The surface that this nanobody covered was a set of β-strands bearing aromatic and aliphatic side chains, bordered by acidic residues, a helix and the chain's C-terminal tail. It belonged to a PH domain-containing protein from the Bacteroidota/Chlorobiota group, of which the sequence shown may be a single domain.

Target: MADESEQEYQAWQEDIQYLVDVLKESFESTDASYYQDDLNNILYVELEGLDDYSDEEITEIAKPILEELDLDFEDIFLLPKNV

Starting nanobody: EVQLVESGGGLVQPGRSLTLSCAASGFTVSDYLMGWYRQAPGKQRELVALIFGDSIVYADSVKGRFTISRDNAKNSIYLQMNSLRPEDTALYYCAKFRSLSSSGGLVDSYYWGQGTQVTVSS

Every structure and effect described here was predicted, and none was measured. Residues are numbered sequentially along each chain, without an antibody numbering scheme.

At the start, binder Leu33, Leu50, Phe52, Val57 and Phe97 covered target Tyr35, Tyr44, Phe77 and Leu79. CDR3 reached the helix around target Asp55, while the framework held the tail. Each trial added substitutions to the baseline, meaning the best design so far.

Trial 1, Phe52→Asn/Leu100→Ile/Asp108→Arg, left the modelled interaction about as strong as before and was not kept. Binder position 52 exchanged packing against target Phe77 for a hydrogen bond to Tyr44, and Ile100 gained contact with target Asp55. Arg108 moved to target Pro80, relieving a like-charge pairing with Asp55 but losing a hydrogen bond to its backbone. Gains and losses may have cancelled.

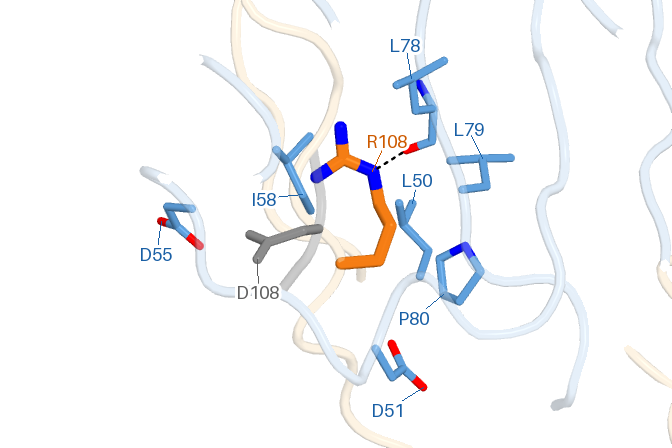
Asp108→Arg is shown with the old side chain gray, the new one orange and target residues, including Asp55, Ile58 and Pro80, blue. Here and below, any dashes link polar atoms that lie close in one sampled model; the text follows the consensus of the predictions, so the two can differ.

In trial 2, Phe52→Gln/Tyr58→Arg weakened the modelled interaction. Binder Phe52 had rested on target Phe77, whereas Tyr58 had only grazed target Tyr35. The variant could not be placed reliably, so its contacts were unknown. Losing the ring at 52 was an incomplete explanation, since the asparagine variant had tolerated that loss.

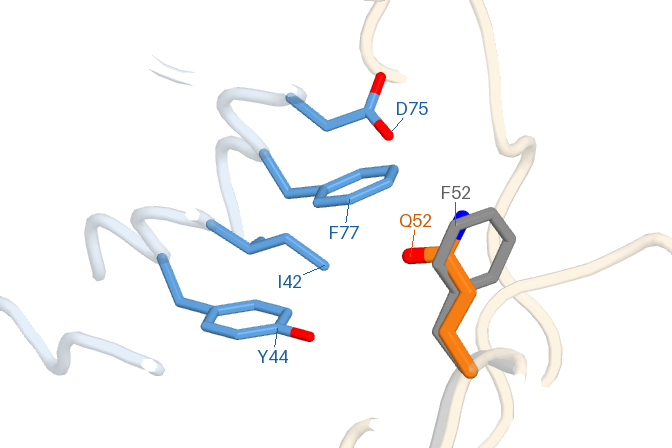
Phe52→Gln is shown with target Ile42, Tyr44, Asp75 and Phe77.

Trial 3, Phe52→Tyr/Val107→Ser, strengthened the modelled interaction and became the baseline. Tyr52 kept the contact with target Phe77 and extended to Ile42 and Asp75, while Ser107 gave up valine's contact with Phe77. Binder Arg98 gained a hydrogen bond to target Thr59, and binder Ser99 engaged Asp75 and Phe77. A ring with a polar tip plausibly suited this boundary between hydrophobic and acidic surface, although neither substitution was tested alone.

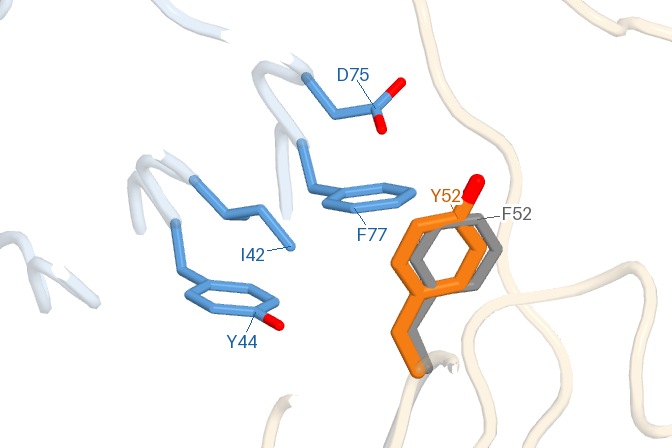
Phe52→Tyr is shown with target Ile42, Tyr44, Asp75 and Phe77.

With Tyr52→Arg/Val57→Leu/Ser99→Tyr/Ser109→Gly in trial 4, the modelled interaction became far weaker, and no dependable pose emerged. The substitutions removed the ring at 52, enlarged a residue lying against target Tyr35 and Tyr44, and replaced serines that had hydrogen-bonded to target Asp75 and Asp55. Both crowding and lost bonds could have contributed.

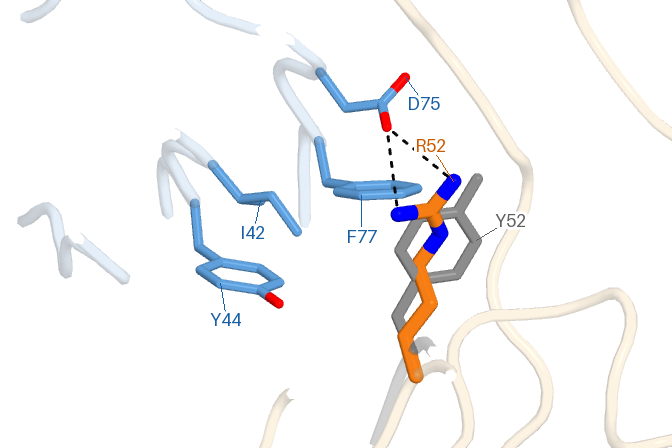
Tyr52→Arg is shown with target Ile42, Tyr44, Asp75 and Phe77.

Trial 5, Ser99→Pro/Leu100→Ile/Ser107→Val, made no appreciable difference to the modelled interaction, so the baseline stood. Pro99 still touched target Phe77 but had no hydroxyl to offer Asp75. In the baseline, binder Leu100 lay against target Ile58, Leu66 and Leu78 and made a backbone hydrogen bond with Ile76; isoleucine simply packed against Ile76 and Leu78. Val107 also reached Leu78, perhaps compensating.

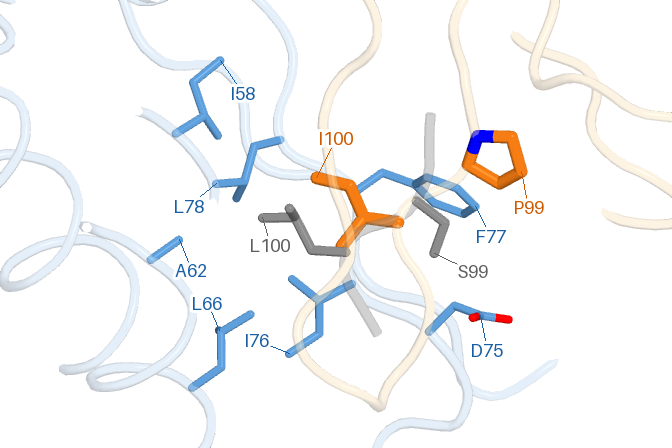
Leu100→Ile/Ser99→Pro is shown with target residues including Asp75, Ile76, Phe77 and Leu78.

Leu33→Phe/Ser101→Gly, in trial 6, weakened the modelled interaction greatly. Binder Leu33 had fitted against target Tyr44 and Phe77, and Ser101 had hydrogen-bonded to target Asp75 and the Glu74 backbone. Phenylalanine may have been too bulky, and glycine may have loosened the loop, but there was no trustworthy pose to confirm either idea.

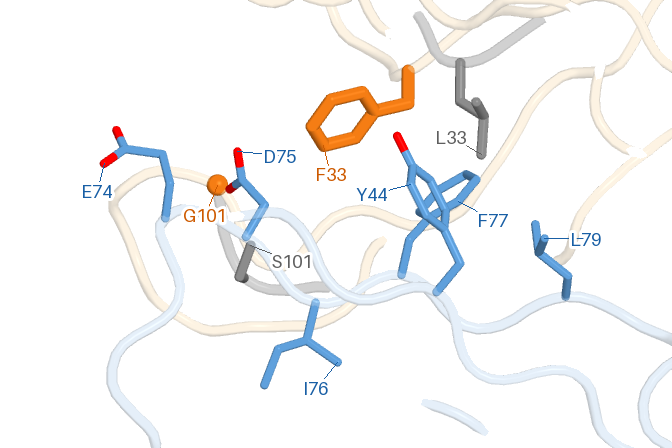
Leu33→Phe/Ser101→Gly is shown with target residues including Tyr44, Glu74, Asp75 and Phe77.

Trial 7 introduced Arg98→Leu/Leu100→Trp/Gly104→Arg, and the modelled interaction got weaker. Leu98 touched target Ile58 but lost arginine's salt bridge to Asp55 and hydrogen bond to Thr59. Trp100 preserved the backbone bond with target Ile76, and Arg104 formed a salt bridge with target Asp75. Binder Ser99 lost its bond to Asp75, and framework Arg45 let go of target Val83. The new contacts apparently did not repay these losses.

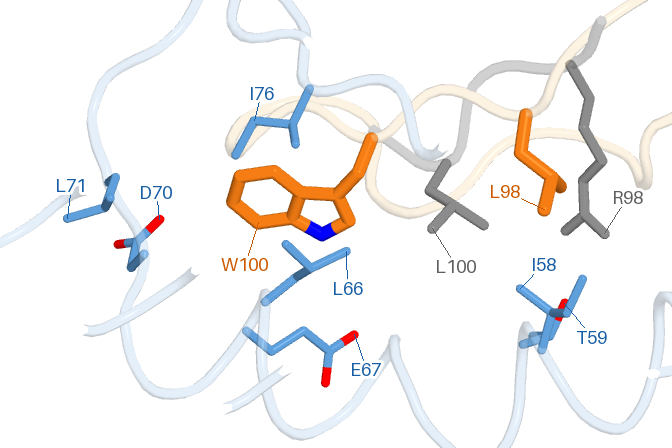
Leu100→Trp/Arg98→Leu is shown with target residues including Ile58, Thr59, Leu66 and Ile76.

In trial 8, Leu50→Val/Tyr52→Lys/Ser99→Trp gave a weaker modelled interaction. The shorter Val50 retained target Tyr44 but no longer reached Leu79. Lys52 kept only target Phe77, forming no salt bridge with nearby Asp75, and Trp99 lost serine's hydrogen bond to that aspartate. Thinner coverage of the strands was a likely cause.

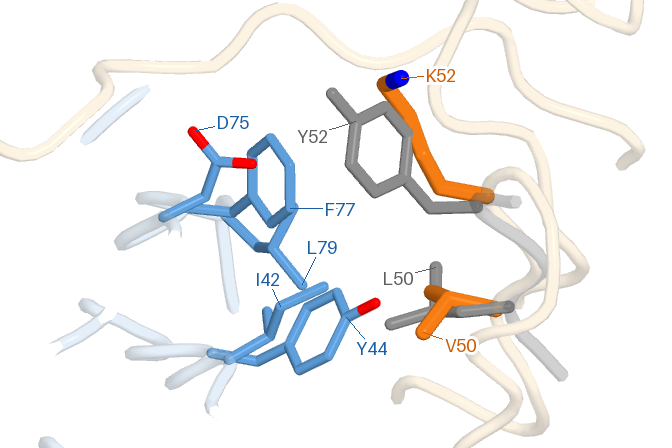
Tyr52→Lys/Leu50→Val is shown with target Ile42, Tyr44, Asp75, Phe77 and Leu79.

Trial 9, Tyr52→Phe/Asp54→Ile/Phe97→Asn/Arg98→Pro, also weakened the modelled interaction. Without its hydroxyl, the ring at 52 touched target Phe77 alone, and Pro98 surrendered the polar links to target Asp55 and Thr59. Ile54 settled against target Asn40 and Asn97 still met target Leu79, but this seemed too little to compensate.

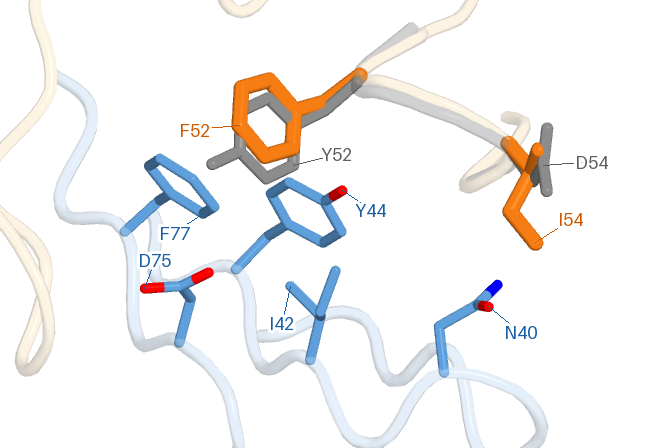
Tyr52→Phe/Asp54→Ile is shown with target Asn40, Ile42, Tyr44, Asp75 and Phe77.

After Tyr52→Lys/Asp108→Arg/Tyr110→Asn in trial 10, the modelled interaction was far weaker, and the binder's placement became uncertain. Asp108 had only brushed target Asp55 in the baseline, whereas Tyr52 had covered target Ile42, Asp75 and Phe77, and Tyr110 had rested on target Pro80. Removing two packing rings at once was the more plausible cause.

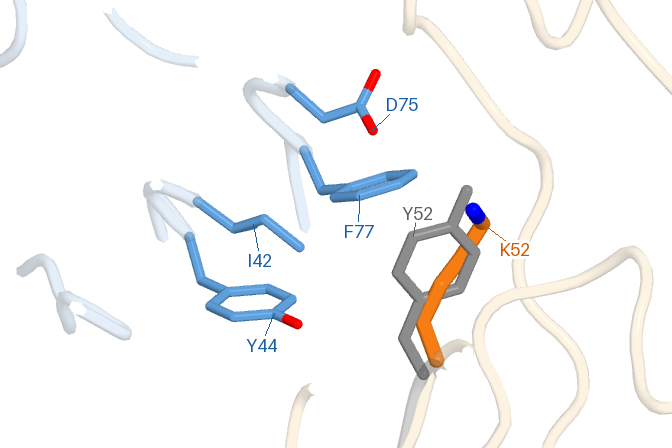
Tyr52→Lys is shown with target Ile42, Tyr44, Asp75 and Phe77.

Trial 11 combined Leu50→Lys/Ser55→Met/Tyr58→Arg/Phe97→Asn and sharply weakened the modelled interaction, leaving no credible pose. Binder Leu50 and Phe97 had both covered target Leu79, so charged and polar replacements probably matched that hydrophobic spot poorly. Methionine also lacked the hydroxyl with which binder Ser55 could bond to target Asp37 and Tyr44.

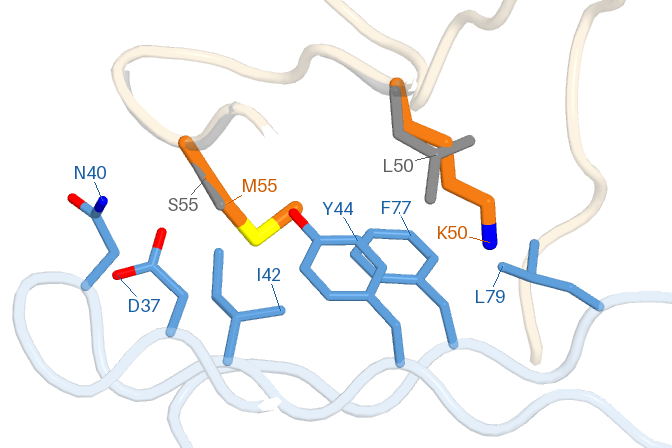
Ser55→Met/Leu50→Lys is laid onto the earlier design's pose, with target residues including Asp37, Tyr44 and Leu79.

Tyr52→Lys/Ser55→Leu/Ser99→Lys/Asp108→Arg made the modelled interaction far weaker in trial 12. The baseline's Tyr52 ring was removed, along with serines that had bonded to target Asp37, Tyr44 and Asp75. New contacts could not be assigned with confidence, but the result suggested that extra positive charge near an acidic surface was no replacement for well-placed hydrogen bonds and packing.

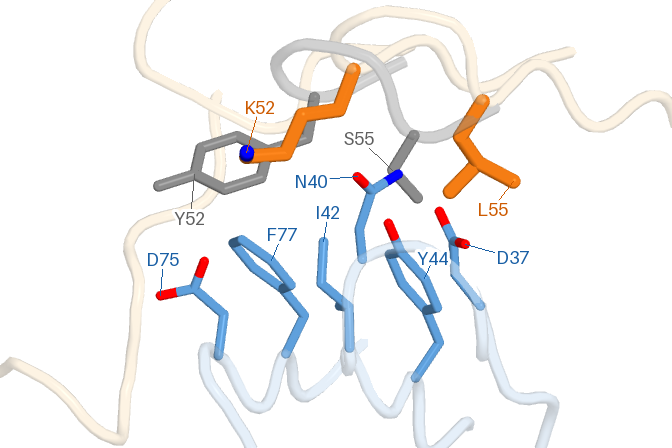
Tyr52→Lys/Ser55→Leu is shown with target residues including Asp37, Tyr44, Asp75 and Phe77.

In trial 13, Leu33→Arg/Asp54→Leu/Tyr110→Glu produced a much weaker modelled interaction, again without a reliable pose. Binder Asp54 had scarcely met target Asn40. The other two substitutions put charges where the binder had packed against target Tyr44, Phe77 and Pro80. Stripping water from a charged group is costly, which may explain the result.

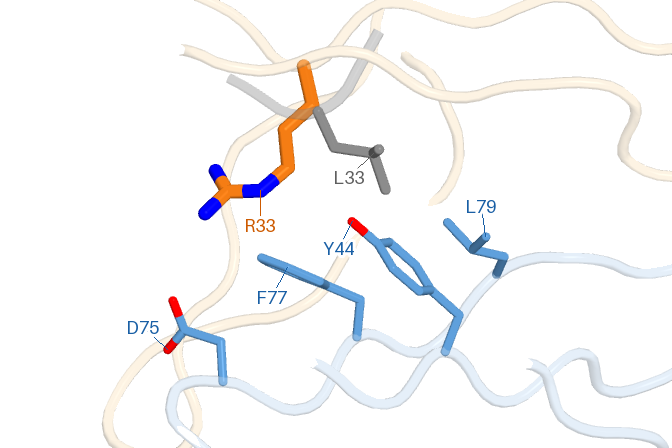
Leu33→Arg is shown with target Tyr44, Asp75, Phe77 and Leu79.

Trial 14, Ser55→Leu/Arg98→Gly/Ser101→His, left the modelled interaction weaker. Leu55 touched target Tyr44 but lost serine's hydrogen bonds, and Gly98 had no side chain to reach target Asp55 or Thr59. His101 merely skimmed target Leu66 and Glu74, where serine had bonded to Glu74 and Asp75. All three positions lost polar contacts, so none could be singled out.

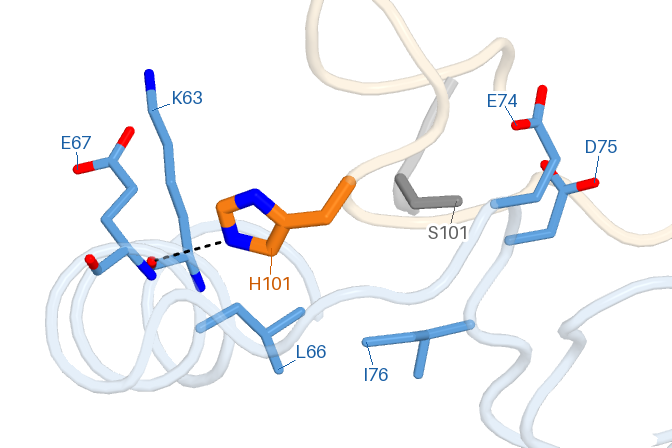
Ser101→His is shown with target residues including Leu66, Glu74 and Asp75.

With Leu100→Thr/Gly104→Arg/Asp108→Ala in trial 15, the modelled interaction grew stronger, and this variant replaced the baseline from trial 3. The pose shifted: Arg104 formed a salt bridge with target Asp70, Ala108 packed against the target's Leu50, and Thr100 made no lasting contact. Binder Tyr52 and Ser99 lost their links to target Asp75. Better charge matching may have outweighed the losses, although Arg104 had also appeared, with a different partner, in the weaker variant of trial 7.

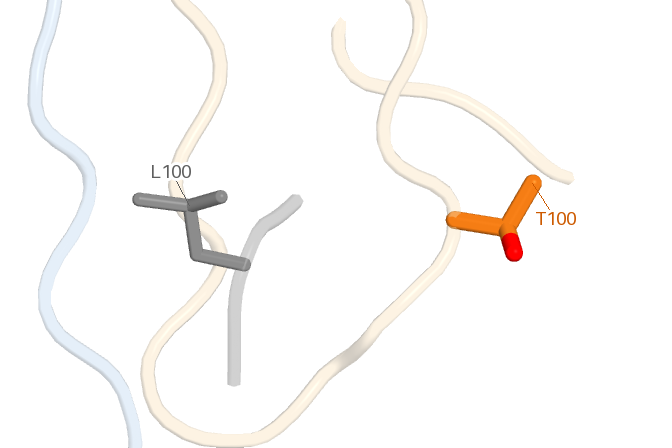
Leu100→Thr is shown with the old binder laid onto the new pose and no target residue close enough to draw.

Trial 16, Arg98→Gln/Ser101→Asp/Gly105→Asn/Tyr110→Met, strengthened the modelled interaction and was carried forward. Gln98 gave up the salt bridge to target Asp55, and neither Asp101 nor Asn105 held a persistent contact. Met110 kept target Pro80 but left Val83, which binder Tyr37 and Gln44 now touched, while Ala108 also reached Pro80. Closer packing around the tail may have helped, but the contacts did not clearly explain the gain.

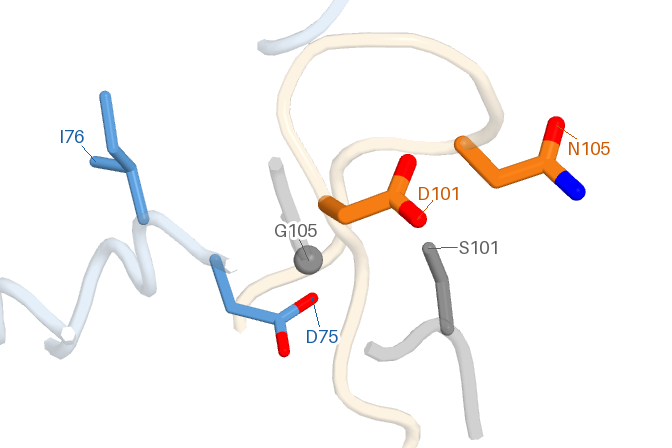
Gly105→Asn/Ser101→Asp is shown near target Asp75 and Ile76, with the old binder laid onto the new pose.

The best design overall came from trial 16 and carried the substitutions of trials 3, 15 and 16. Its interface was confidently predicted, and its modelled interaction was far stronger than that of the starting nanobody.

Final nanobody: EVQLVESGGGLVQPGRSLTLSCAASGFTVSDYLMGWYRQAPGKQRELVALIYGDSIVYADSVKGRFTISRDNAKNSIYLQMNSLRPEDTALYYCAKFQSTDSSRNLSASMYWGQGTQVTVSS

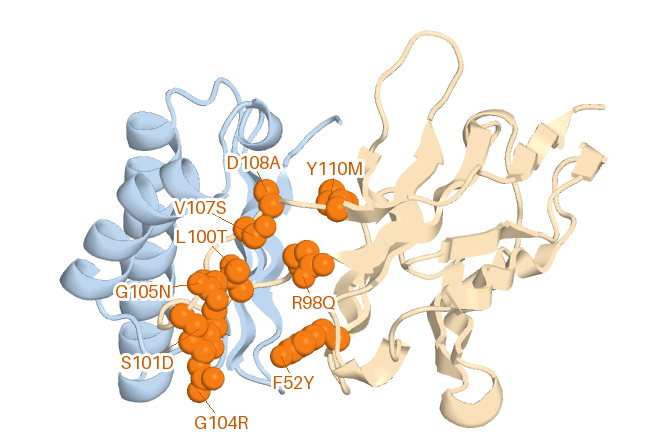
The final complex is shown with the target pale blue, the binder pale orange and the side chains that differ from the start as orange spheres.

On the target's strands, the predictions favored hydrophobic side chains at binder positions 33, 50, 57 and 97, covering target Tyr35, Tyr44, Phe77 and Leu79. They also favored tyrosine at 52, against target Ile42 and Phe77, and a small hydrogen-bonding serine at 55, facing target Asp37 and Tyr44. Toward the tail, they favored a packing side chain such as methionine or tyrosine at 110, on target Pro80, with framework Tyr37, Gln44, Arg45 and Trp112 around target Asn82 and Val83.

The middle of CDR3 was more adaptable, and contacts at 98 to 101 became dispensable as the pose shifted. The preferred arrangement had Leu106 on the target's helix, Ser107 and Ser109 hydrogen-bonded to target Asp55, and a small, neutral Ala108. Because substitutions always came in groups, the things to avoid remain inferences: the predictions disfavored charge at binder positions 33, 50 and 52, extra bulk at 33 and 55, and asparagine or glutamate at 110.